Redesigning a nanobody against a bacterial V-type ATPase F subunit

The target is the F subunit of a bacterial vacuolar-type, proton-transporting two-sector ATPase, and the binder is a 123-residue nanobody.

Target sequence: MKFILIGDEHTVLGYSLIGIQGVVVKTAQEALDALSSASKDPEIGVILITQRIASLIQYEVNNARLAMSIPVVLEIPDRQGPLEGRESAMNIIQRLIGIKV

Starting nanobody: QVQLVESGGGLVQAGGSLRLSCAASESLSSLLVVGWFRQAPGPEREFVATIDIEDGITYYRNSVKGRFTISRDNAKNTVYLQMNNMKPEDTAVYYCAALKPASPNSRITITYWGQGTQVTVSS

Predicted complex (target, then binder):
């Protein structure tokens, strides 16, 4: 099972520290293309998407999450921090893989 | 494959300044973002600063904001970290890292790491 991160270049570089590969996107269309491509990859079990990028395509992100299917789509904060009321990326990852940090 | 070579590390007294250089083996324009990370004895490597190569937007770890400045010189294929008002807690091996697309047709990125340069701040 693989993780992939869809986000800005600063966040993708930062998460490479823990071995998470990423796709850098800047526009809604790039985000849609990345989400679609990752959803079709049978090796990808979890798609991480930064909250600011997800907001560009929130309808599609919400639909993917409601489908309750693999890959699981999770929103995470970027280098600017979490959007109001959002859980930290590390807490989300810890729950998914069962490791406390 | 991108090679990154750090230089400029050394010993500095608290309150002093040091400038690190990260020389890339190819044009910086082929990279998406370059950053500095550091590893103190024992704990994990931590983020210090990043710079987007195209637009120059930067981000900093909160503890270095206002003291450290990341910059680039495209003509020299080099990224710098200017470290001012240094503190003993800045003591670490500093690593340069760069993000690049895996291929022109791939959305996946690859991260390349330098070998690191030691920075020691004496009290």
């Amino acid at each position: 099972m693989k993780f992939i991160l869809i986000g800005d270049e600063h966040t993708v570089l930062g998460y490479s520290l823990i071995g998470i590969q990423g796709v850098v996107v800047k526009t809604a269309q790039e985000a849609l293309d990345a989400l679609s491509s990752a959803s079709k990859d049978p090796e990808i079990g979890v798609i991480l998407i930064t909250q600011r990028i997800a907001s560009l395509i929130q309808y599609e992100v919400n639909n993917a999450r409601l489908a309750m299917s693999i890959p699981v789509v999770l929103e995470i904060p970027d280098r600017q921090g979490p959007l109001e009321g959002r859980e930290s990326a590390m807490n989300i990852i810890q729950r998914l893989i069962g490791i406390k940090v | 494959q991108v090679q990154l070579v750090e230089s400029g590390g050394g010993l500095v007294q608290a309150g002093g300044s040091l400038r690190l250089s990260c020389a890339a083996s190819e044009s910086l324009s082929s990279l998406l973002v370059v950053g500095w990370f550091r590893q103190a004895p024992g704990p994990e490597r931590e983020f210090v600063a990043t710079i987007d190569i195209e637009d120059g937007i930067t981000y900093y770890r909160n503890s270095v904001k206002g003291r450290f400045t990341i910059s680039r010189d495209n003509a020299k294929n080099t990224v710098y970290l200017q470290m001012n008002n240094m503190k003993p807690e800045d003591t670490a091996v500093y690593y340069c890292a760069a993000l690049k697309p895996a291929s022109p047709n791939s959305r996946i990125t690859i991260t390349y790491w330098g070998q690191g340069t030691q920075v020691t701040v004496s009290s």

The site on the target takes in a helix face from Glu9 to Leu17, a strand from Gly22 to Val25 with its flanking residues, Glu30 on the next helix, and a loop bearing Arg79 and Gln80. Numbering is sequential along each chain and follows no antibody scheme. All structures and binding effects described here are computed, not measured. Each design is made from and compared with the working design, the best so far, which at first is the starting nanobody.

1. Problem: Is the interaction with the target likely to be reinforced by Thr50Arg + Thr109Arg? Solution: No, it is likely undermined severely. Thr50 in CDR2 hydrogen-bonds to target His10, while Thr109 in CDR3 bonds to the backbone of target Gly22 through both its backbone and its side chain. Long, charged arginines may not fit these close quarters, but the variant cannot be placed reliably, and neither mutation can be singled out.

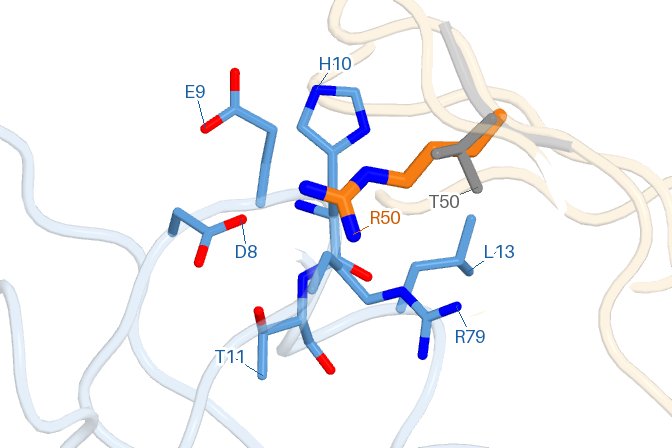
Thr50Arg, overlaid on the earlier pose near target Glu9, His10, Leu13 and Arg79, with the old side chain gray, the new one orange and target residues blue. Dashes in these pictures mark polar contacts in a single prediction; some don't hold up in repeat predictions, and the text doesn't count them.

2. Problem: Does Val34Trp + Thr50His + Ile57Gln + Ile108Thr undermine what the working design already does well? Solution: Yes, predicted binding falls sharply. Val34 in CDR1 grazes target Leu13, and Ile108 in CDR3 grazes the strand. In CDR2, Thr50 and the backbone of Ile57 both hydrogen-bond to target His10. Extra bulk at 34 or 50 could disturb this arrangement, though no trustworthy complex emerges to show it.

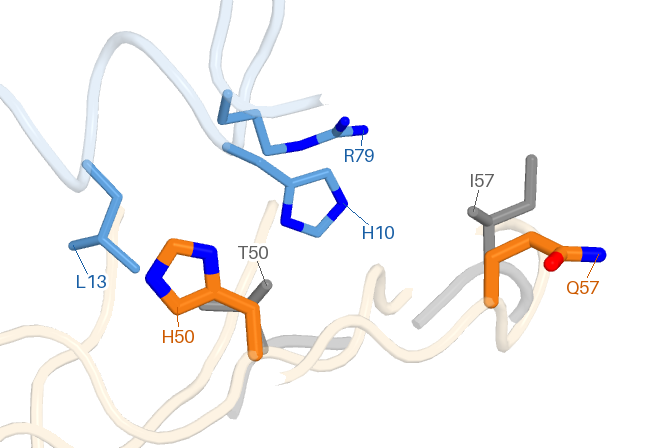
Thr50His and Ile57Gln beside target His10, Leu13 and Arg79.

3. Problem: Can you tell whether Ala97Val + Ile108Leu damages the interface? Solution: Yes, binding likely suffers. In CDR3, Val97 rests against target Leu13, which alanine hardly reaches, and Leu108 touches the strand as lightly as isoleucine does. Binder Arg107 also gains contact with target Glu30. These contacts do not explain the loss.

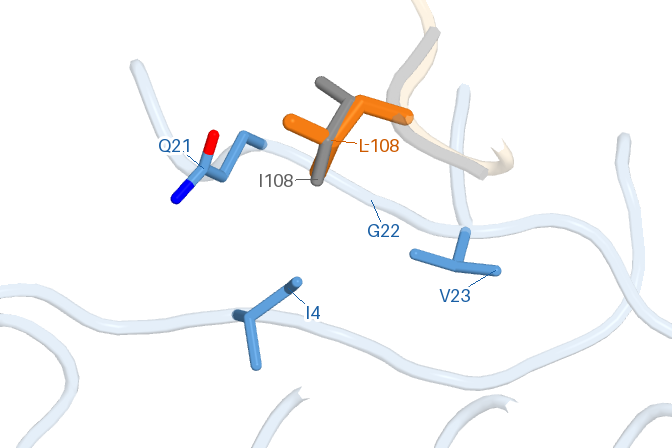
Ile108Leu with target Ile4, Gln21, Gly22 and Val23.

4. Problem: Is Ile51Phe + Ala98Pro likely to reinforce the interaction? Solution: No, it likely weakens it greatly. Ile51 in CDR2 and Ala98 in CDR3 only brush target His10 and Leu13, respectively, and the variant has no dependable binding position. A bulky ring, or a proline that removes a backbone hydrogen-bond donor, may distort the nanobody itself.

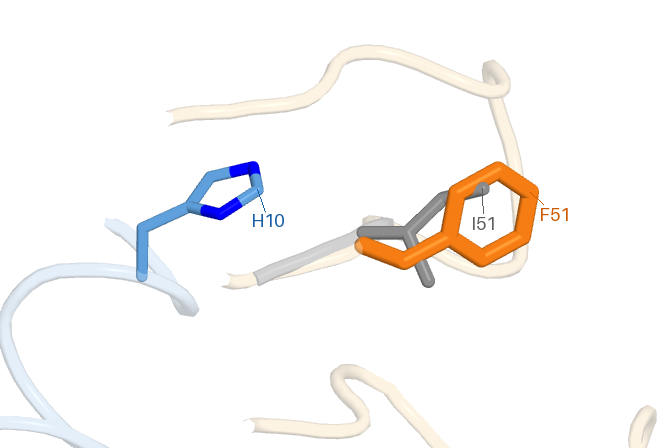
Ile51Phe, overlaid on the earlier pose beside target His10.

5. Problem: Does Tyr59Phe + Thr109Ile erode the working design's hold on the target? Solution: Yes, the predicted loss is large. Tyr59 in CDR2 lies against target His10, Arg79 and Gln80 and hydrogen-bonds to Gln80, while Thr109 bonds to target Gly22. Each mutation removes a bonding hydroxyl, which may matter, but the new complex is too uncertain to interpret. The starting nanobody remains the working design.

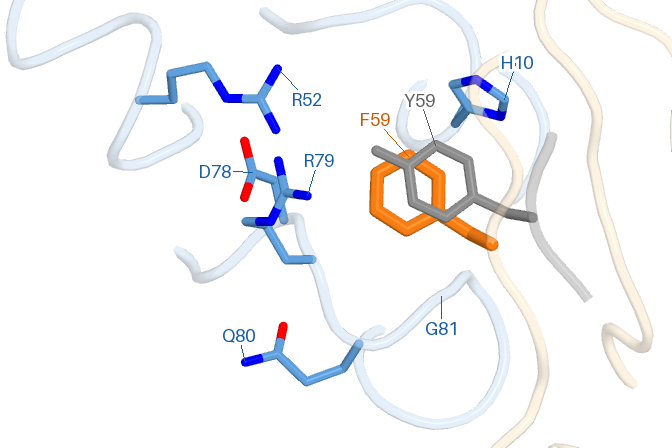
Tyr59Phe among target His10, Arg79 and Gln80.

6. Problem: Would you say that Tyr59Lys + Arg107Lys damages the interface? Solution: No, it likely benefits binding. Lys59 keeps target His10 and trades Arg79 and Gln80 for Pro82. In CDR3, Lys107 stays on target Val23 but gives up arginine's salt bridge to target Asp33. Framework Phe47 gains contact with target Pro82 and Glu84. With polar bonds lost and packing rearranged, the source of the gain is unclear. Both mutations are carried forward.

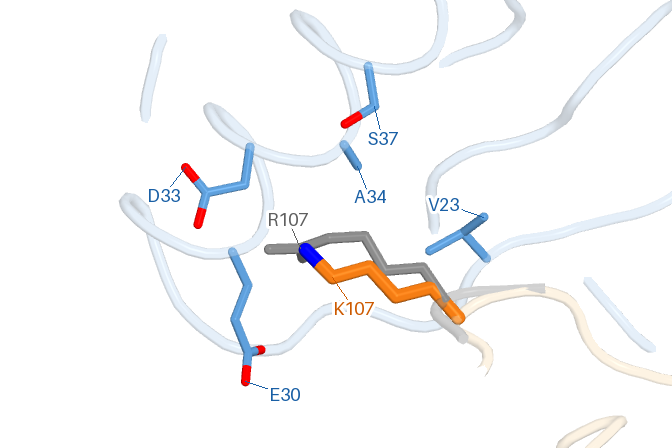
Arg107Lys near target Val23, Glu30 and Asp33.

7. Problem: Is the interaction likely to be reinforced by Pro101Tyr + Ile108Leu? Solution: Yes, it is likely reinforced. Pro101 in CDR3 has no lasting target contact, whereas Tyr101 lies against target Val24 and hydrogen-bonds to its backbone. Leu108 now settles onto target Gln21 and Val23. Binder Lys107 leaves Val23, pairs backbone to backbone with Val24 and forms a salt bridge with target Glu30. CDR3 thus appears better seated along the strand. Leu108 makes no such packing in design 3, so its role seems to depend on its neighbours. Both mutations are kept.

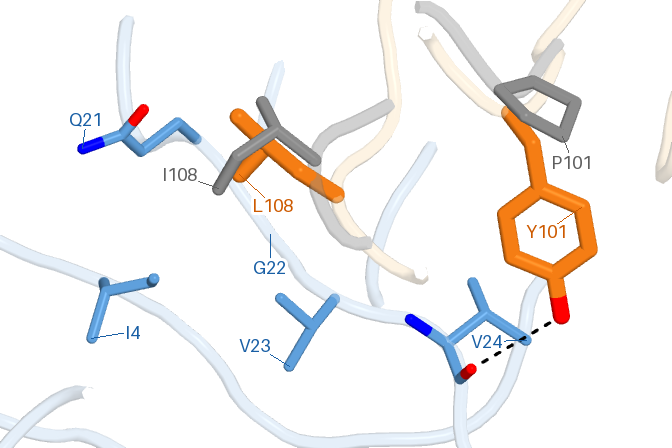
Pro101Tyr and Ile108Leu beside target Ile4 and Gln21 to Val24.

8. Problem: Does Asp52Ser + Tyr101Glu undermine the working design? Solution: No, it is predicted to keep pace. Asp52 in CDR2 sits close to target Glu9, another negative charge, and serine replaces that pairing with a hydrogen bond. Glu101, however, loses tyrosine's hold on target Val24, and binder Lys107 and Leu108 lose strand contacts too. A gain at the helix may cancel a loss at the strand. Neither mutation is kept.

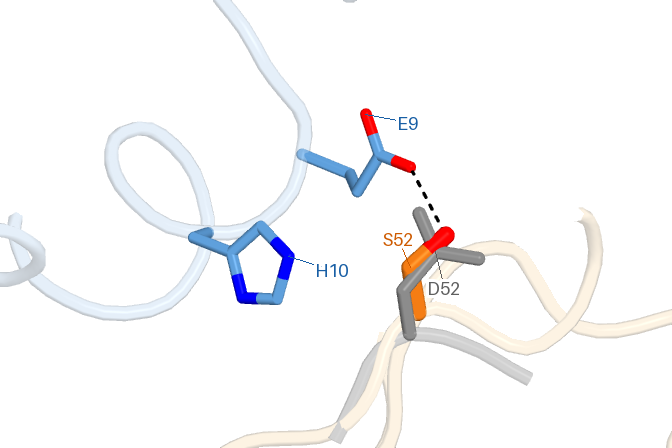
Asp52Ser next to target Glu9 and His10.

9. Problem: Can you tell whether Lys59Thr + Lys107Asn harms the interface? Solution: Yes, binding likely suffers badly. Thr59 retains target His10 and adds Arg79. Asn107 still bonds to the backbone of target Val24, but this shorter, neutral side chain loses the Glu30 salt bridge. Binder Tyr101 also lets go of Val24, and Leu108 of Val23. These CDR3 losses are a plausible cause, though the two mutations are not tested separately.

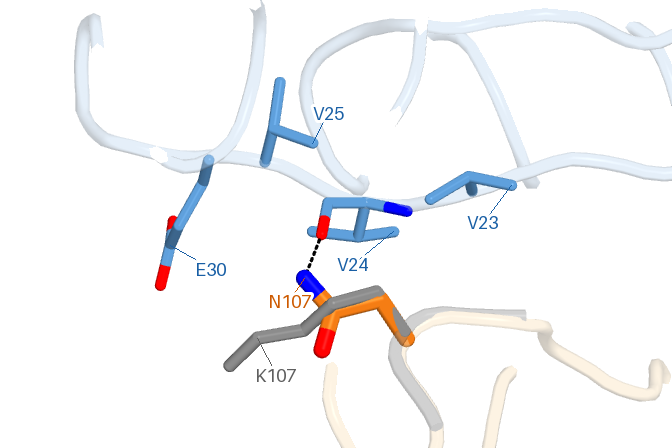
Lys107Asn with target Val23, Val24, Val25 and Glu30.

10. Problem: Is Lys59Tyr + Tyr101Arg likely to strengthen the interaction? Solution: No, it likely undermines it. Tyr59 touches target His10 as lysine does. Arg101 preserves the hydrogen bond to the backbone of target Val24 but not the packing against that residue, which suggests that the ring of Tyr101 contributes something of its own.

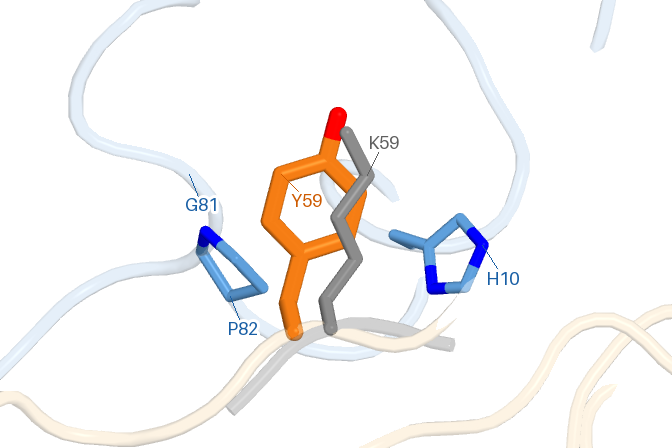
Lys59Tyr near target His10, Gly81 and Pro82.

11. Problem: Does Thr50Val + Leu99Met + Tyr101Gly + Leu108Tyr undercut what the working design does well? Solution: Yes, modelled binding is far poorer. Valine cannot make Thr50's hydrogen bond to target His10, and glycine has no side chain to offer target Val24. In CDR3, Leu99, against target Glu9, Val12 and Leu13, and Leu108, against Gln21 and Val23, change shape as well. No reliable complex results, and the blame cannot be divided.

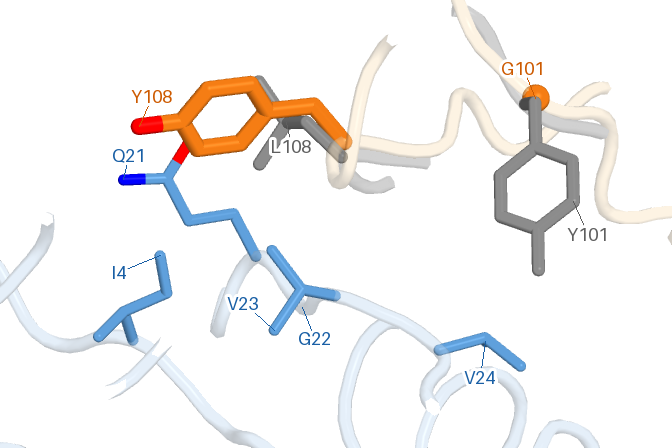
Leu108Tyr and Tyr101Gly, overlaid on the earlier pose by target Ile4 and Gln21 to Val24.

12. Problem: Would you expect Thr109Val to damage the interface? Solution: Yes, binding likely suffers. Valine has threonine's shape, with a methyl in place of the hydroxyl. It keeps the backbone pairing with target Gly22 and packs against Gly22 and Val24, but the side-chain hydrogen bond disappears. Among other shifts, binder Thr111 loses its bond to target Ser16 and its contact with Leu13. The lost bonds may outweigh the added packing, and the working design remains design 7.

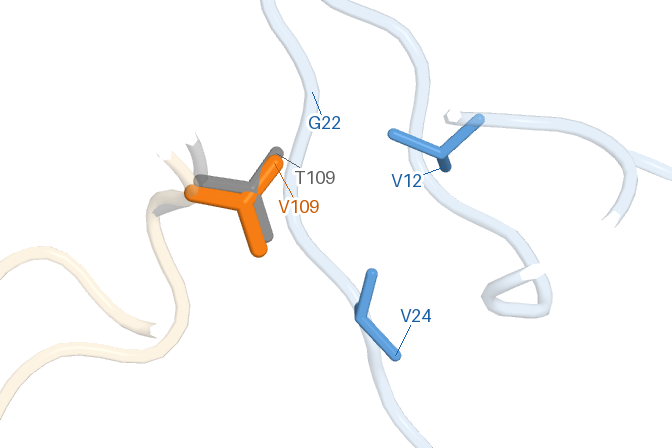
Thr109Val among target Val12, Gly22 and Val24.

13. Problem: Is the interaction likely to be reinforced by Asp52Gly? Solution: Yes, it is likely reinforced. Glycine removes the carboxylate beside target Glu9 and only skims Glu9 and His10, while binder Val33 in CDR1 gains contact with His10. Relief of charge repulsion is the likeliest explanation, and it fits the reading of serine in design 8. Gly52 joins the working design.

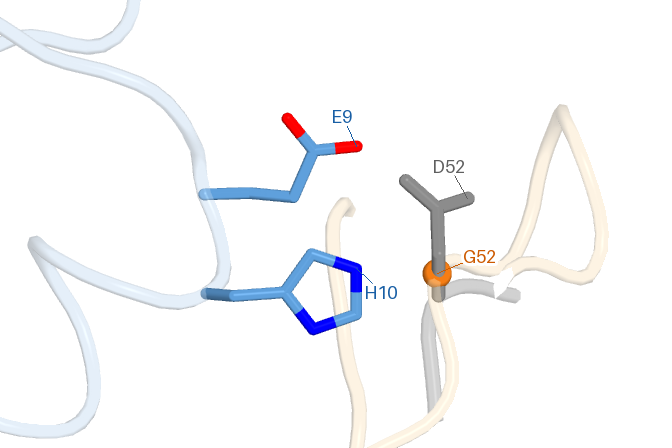
Asp52Gly beside target Glu9 and His10.

14. Problem: Does Ile57Val + Ser103Asn undermine the working design? Solution: No, predicted binding keeps pace. Position 57 bonds to target His10 through its backbone, which valine does equally well, and position 103 in CDR3 makes no persistent target contact with either side chain. Neither mutation is adopted here.

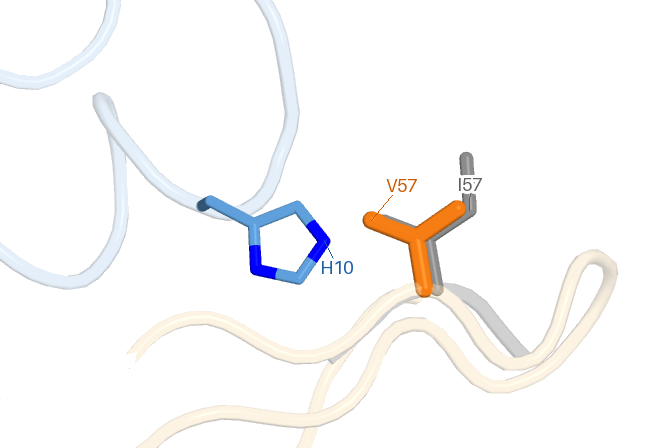
Ile57Val next to target His10.

15. Problem: Can you tell whether Lys59Phe + Ala102Leu + Ser103Asn + Thr109Val damages the interface? Solution: No, it likely benefits binding. Phe59 keeps target His10 and exchanges Pro82 for Arg79 and Gln80, placing a neutral ring by the positive arginine. Positions 102 and 103 in CDR3 form no stable target contact before or after. Val109 again trades a hydrogen bond to target Gly22 for packing, and binder Lys107 gains target Val25. Since Thr109Val alone is unfavourable in design 12, the other mutations or the new background probably compensate. Phe59 is a candidate, but is not isolated. All four are carried forward.

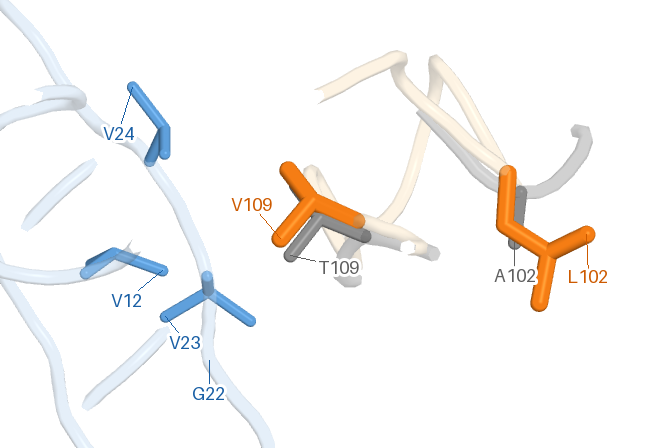
Thr109Val and Ala102Leu with target Val12 and Gly22 to Val24.

16. Problem: Is Ile57Glu + Tyr101Arg likely to reinforce the interaction? Solution: No, it likely undermines it. Glu57 grazes target His10, as isoleucine does, and just reaches target Arg52. Arg101 loses both the hydrogen bond and the packing at target Val24, while binder Lys107 and Val109 lose packing against Val25 and Gly22, respectively. As in design 10, a looser fit along the strand may be responsible, and both mutations are dropped.

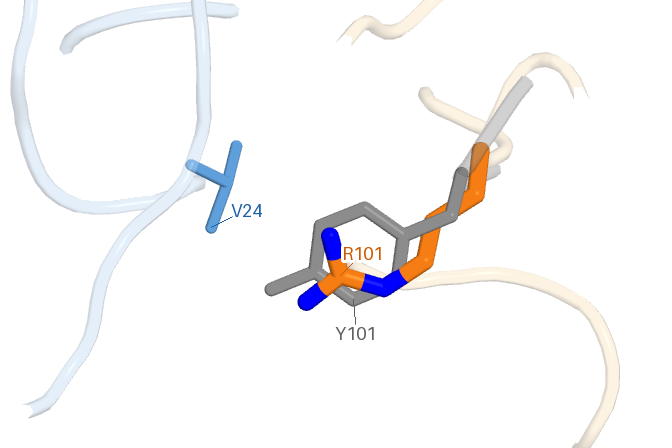
Tyr101Arg beside target Val24.

The best overall is design 15, which carries Asp52Gly + Tyr59Phe + Pro101Tyr + Ala102Leu + Ser103Asn + Arg107Lys + Ile108Leu + Thr109Val. Its interface is modelled with confidence, and its predicted binding is far better than that of the starting nanobody.

Final nanobody: QVQLVESGGGLVQAGGSLRLSCAASESLSSLLVVGWFRQAPGPEREFVATIGIEDGITFYRNSVKGRFTISRDNAKNTVYLQMNNMKPEDTAVYYCAALKYLNPNSKLVITYWGQGTQVTVSS

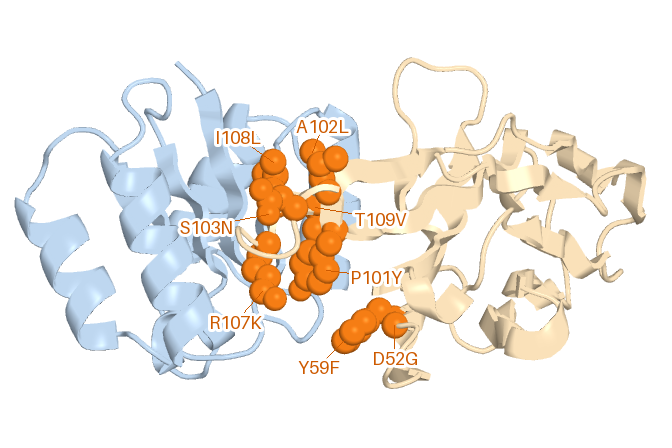
The whole final complex, with the target pale blue, the binder pale orange and side chains that differ from the start as orange spheres.

The predictions favor a binder that covers the target helix and runs CDR3 along the neighbouring strand. On the helix, binder Val33, Phe37, Leu99 and Trp113 supply hydrophobic cover around Leu13 and Leu17, Thr111 bonds to Ser16, and the small, polar Thr50 bonds to His10. Every design replacing Thr50 fares far worse, though always alongside other mutations. Position 52 is best small and uncharged beside target Glu9, and phenylalanine at 59 can span target His10 and the Arg79 loop, although lysine also appears there in improved designs.

Along the strand, the predictions favor tyrosine at 101 against target Val24, lysine at 107 reaching Glu30, leucine at 108 on Val23, and backbone pairing from 107 and 109. Threonine suits 109, with valine tolerated in the final combination. They argue against a negative charge at 52, a neutral replacement for Lys107, removing the ring at 101, and larger residues at 50 or 109. Only the first of these cautions rests on a single mutation.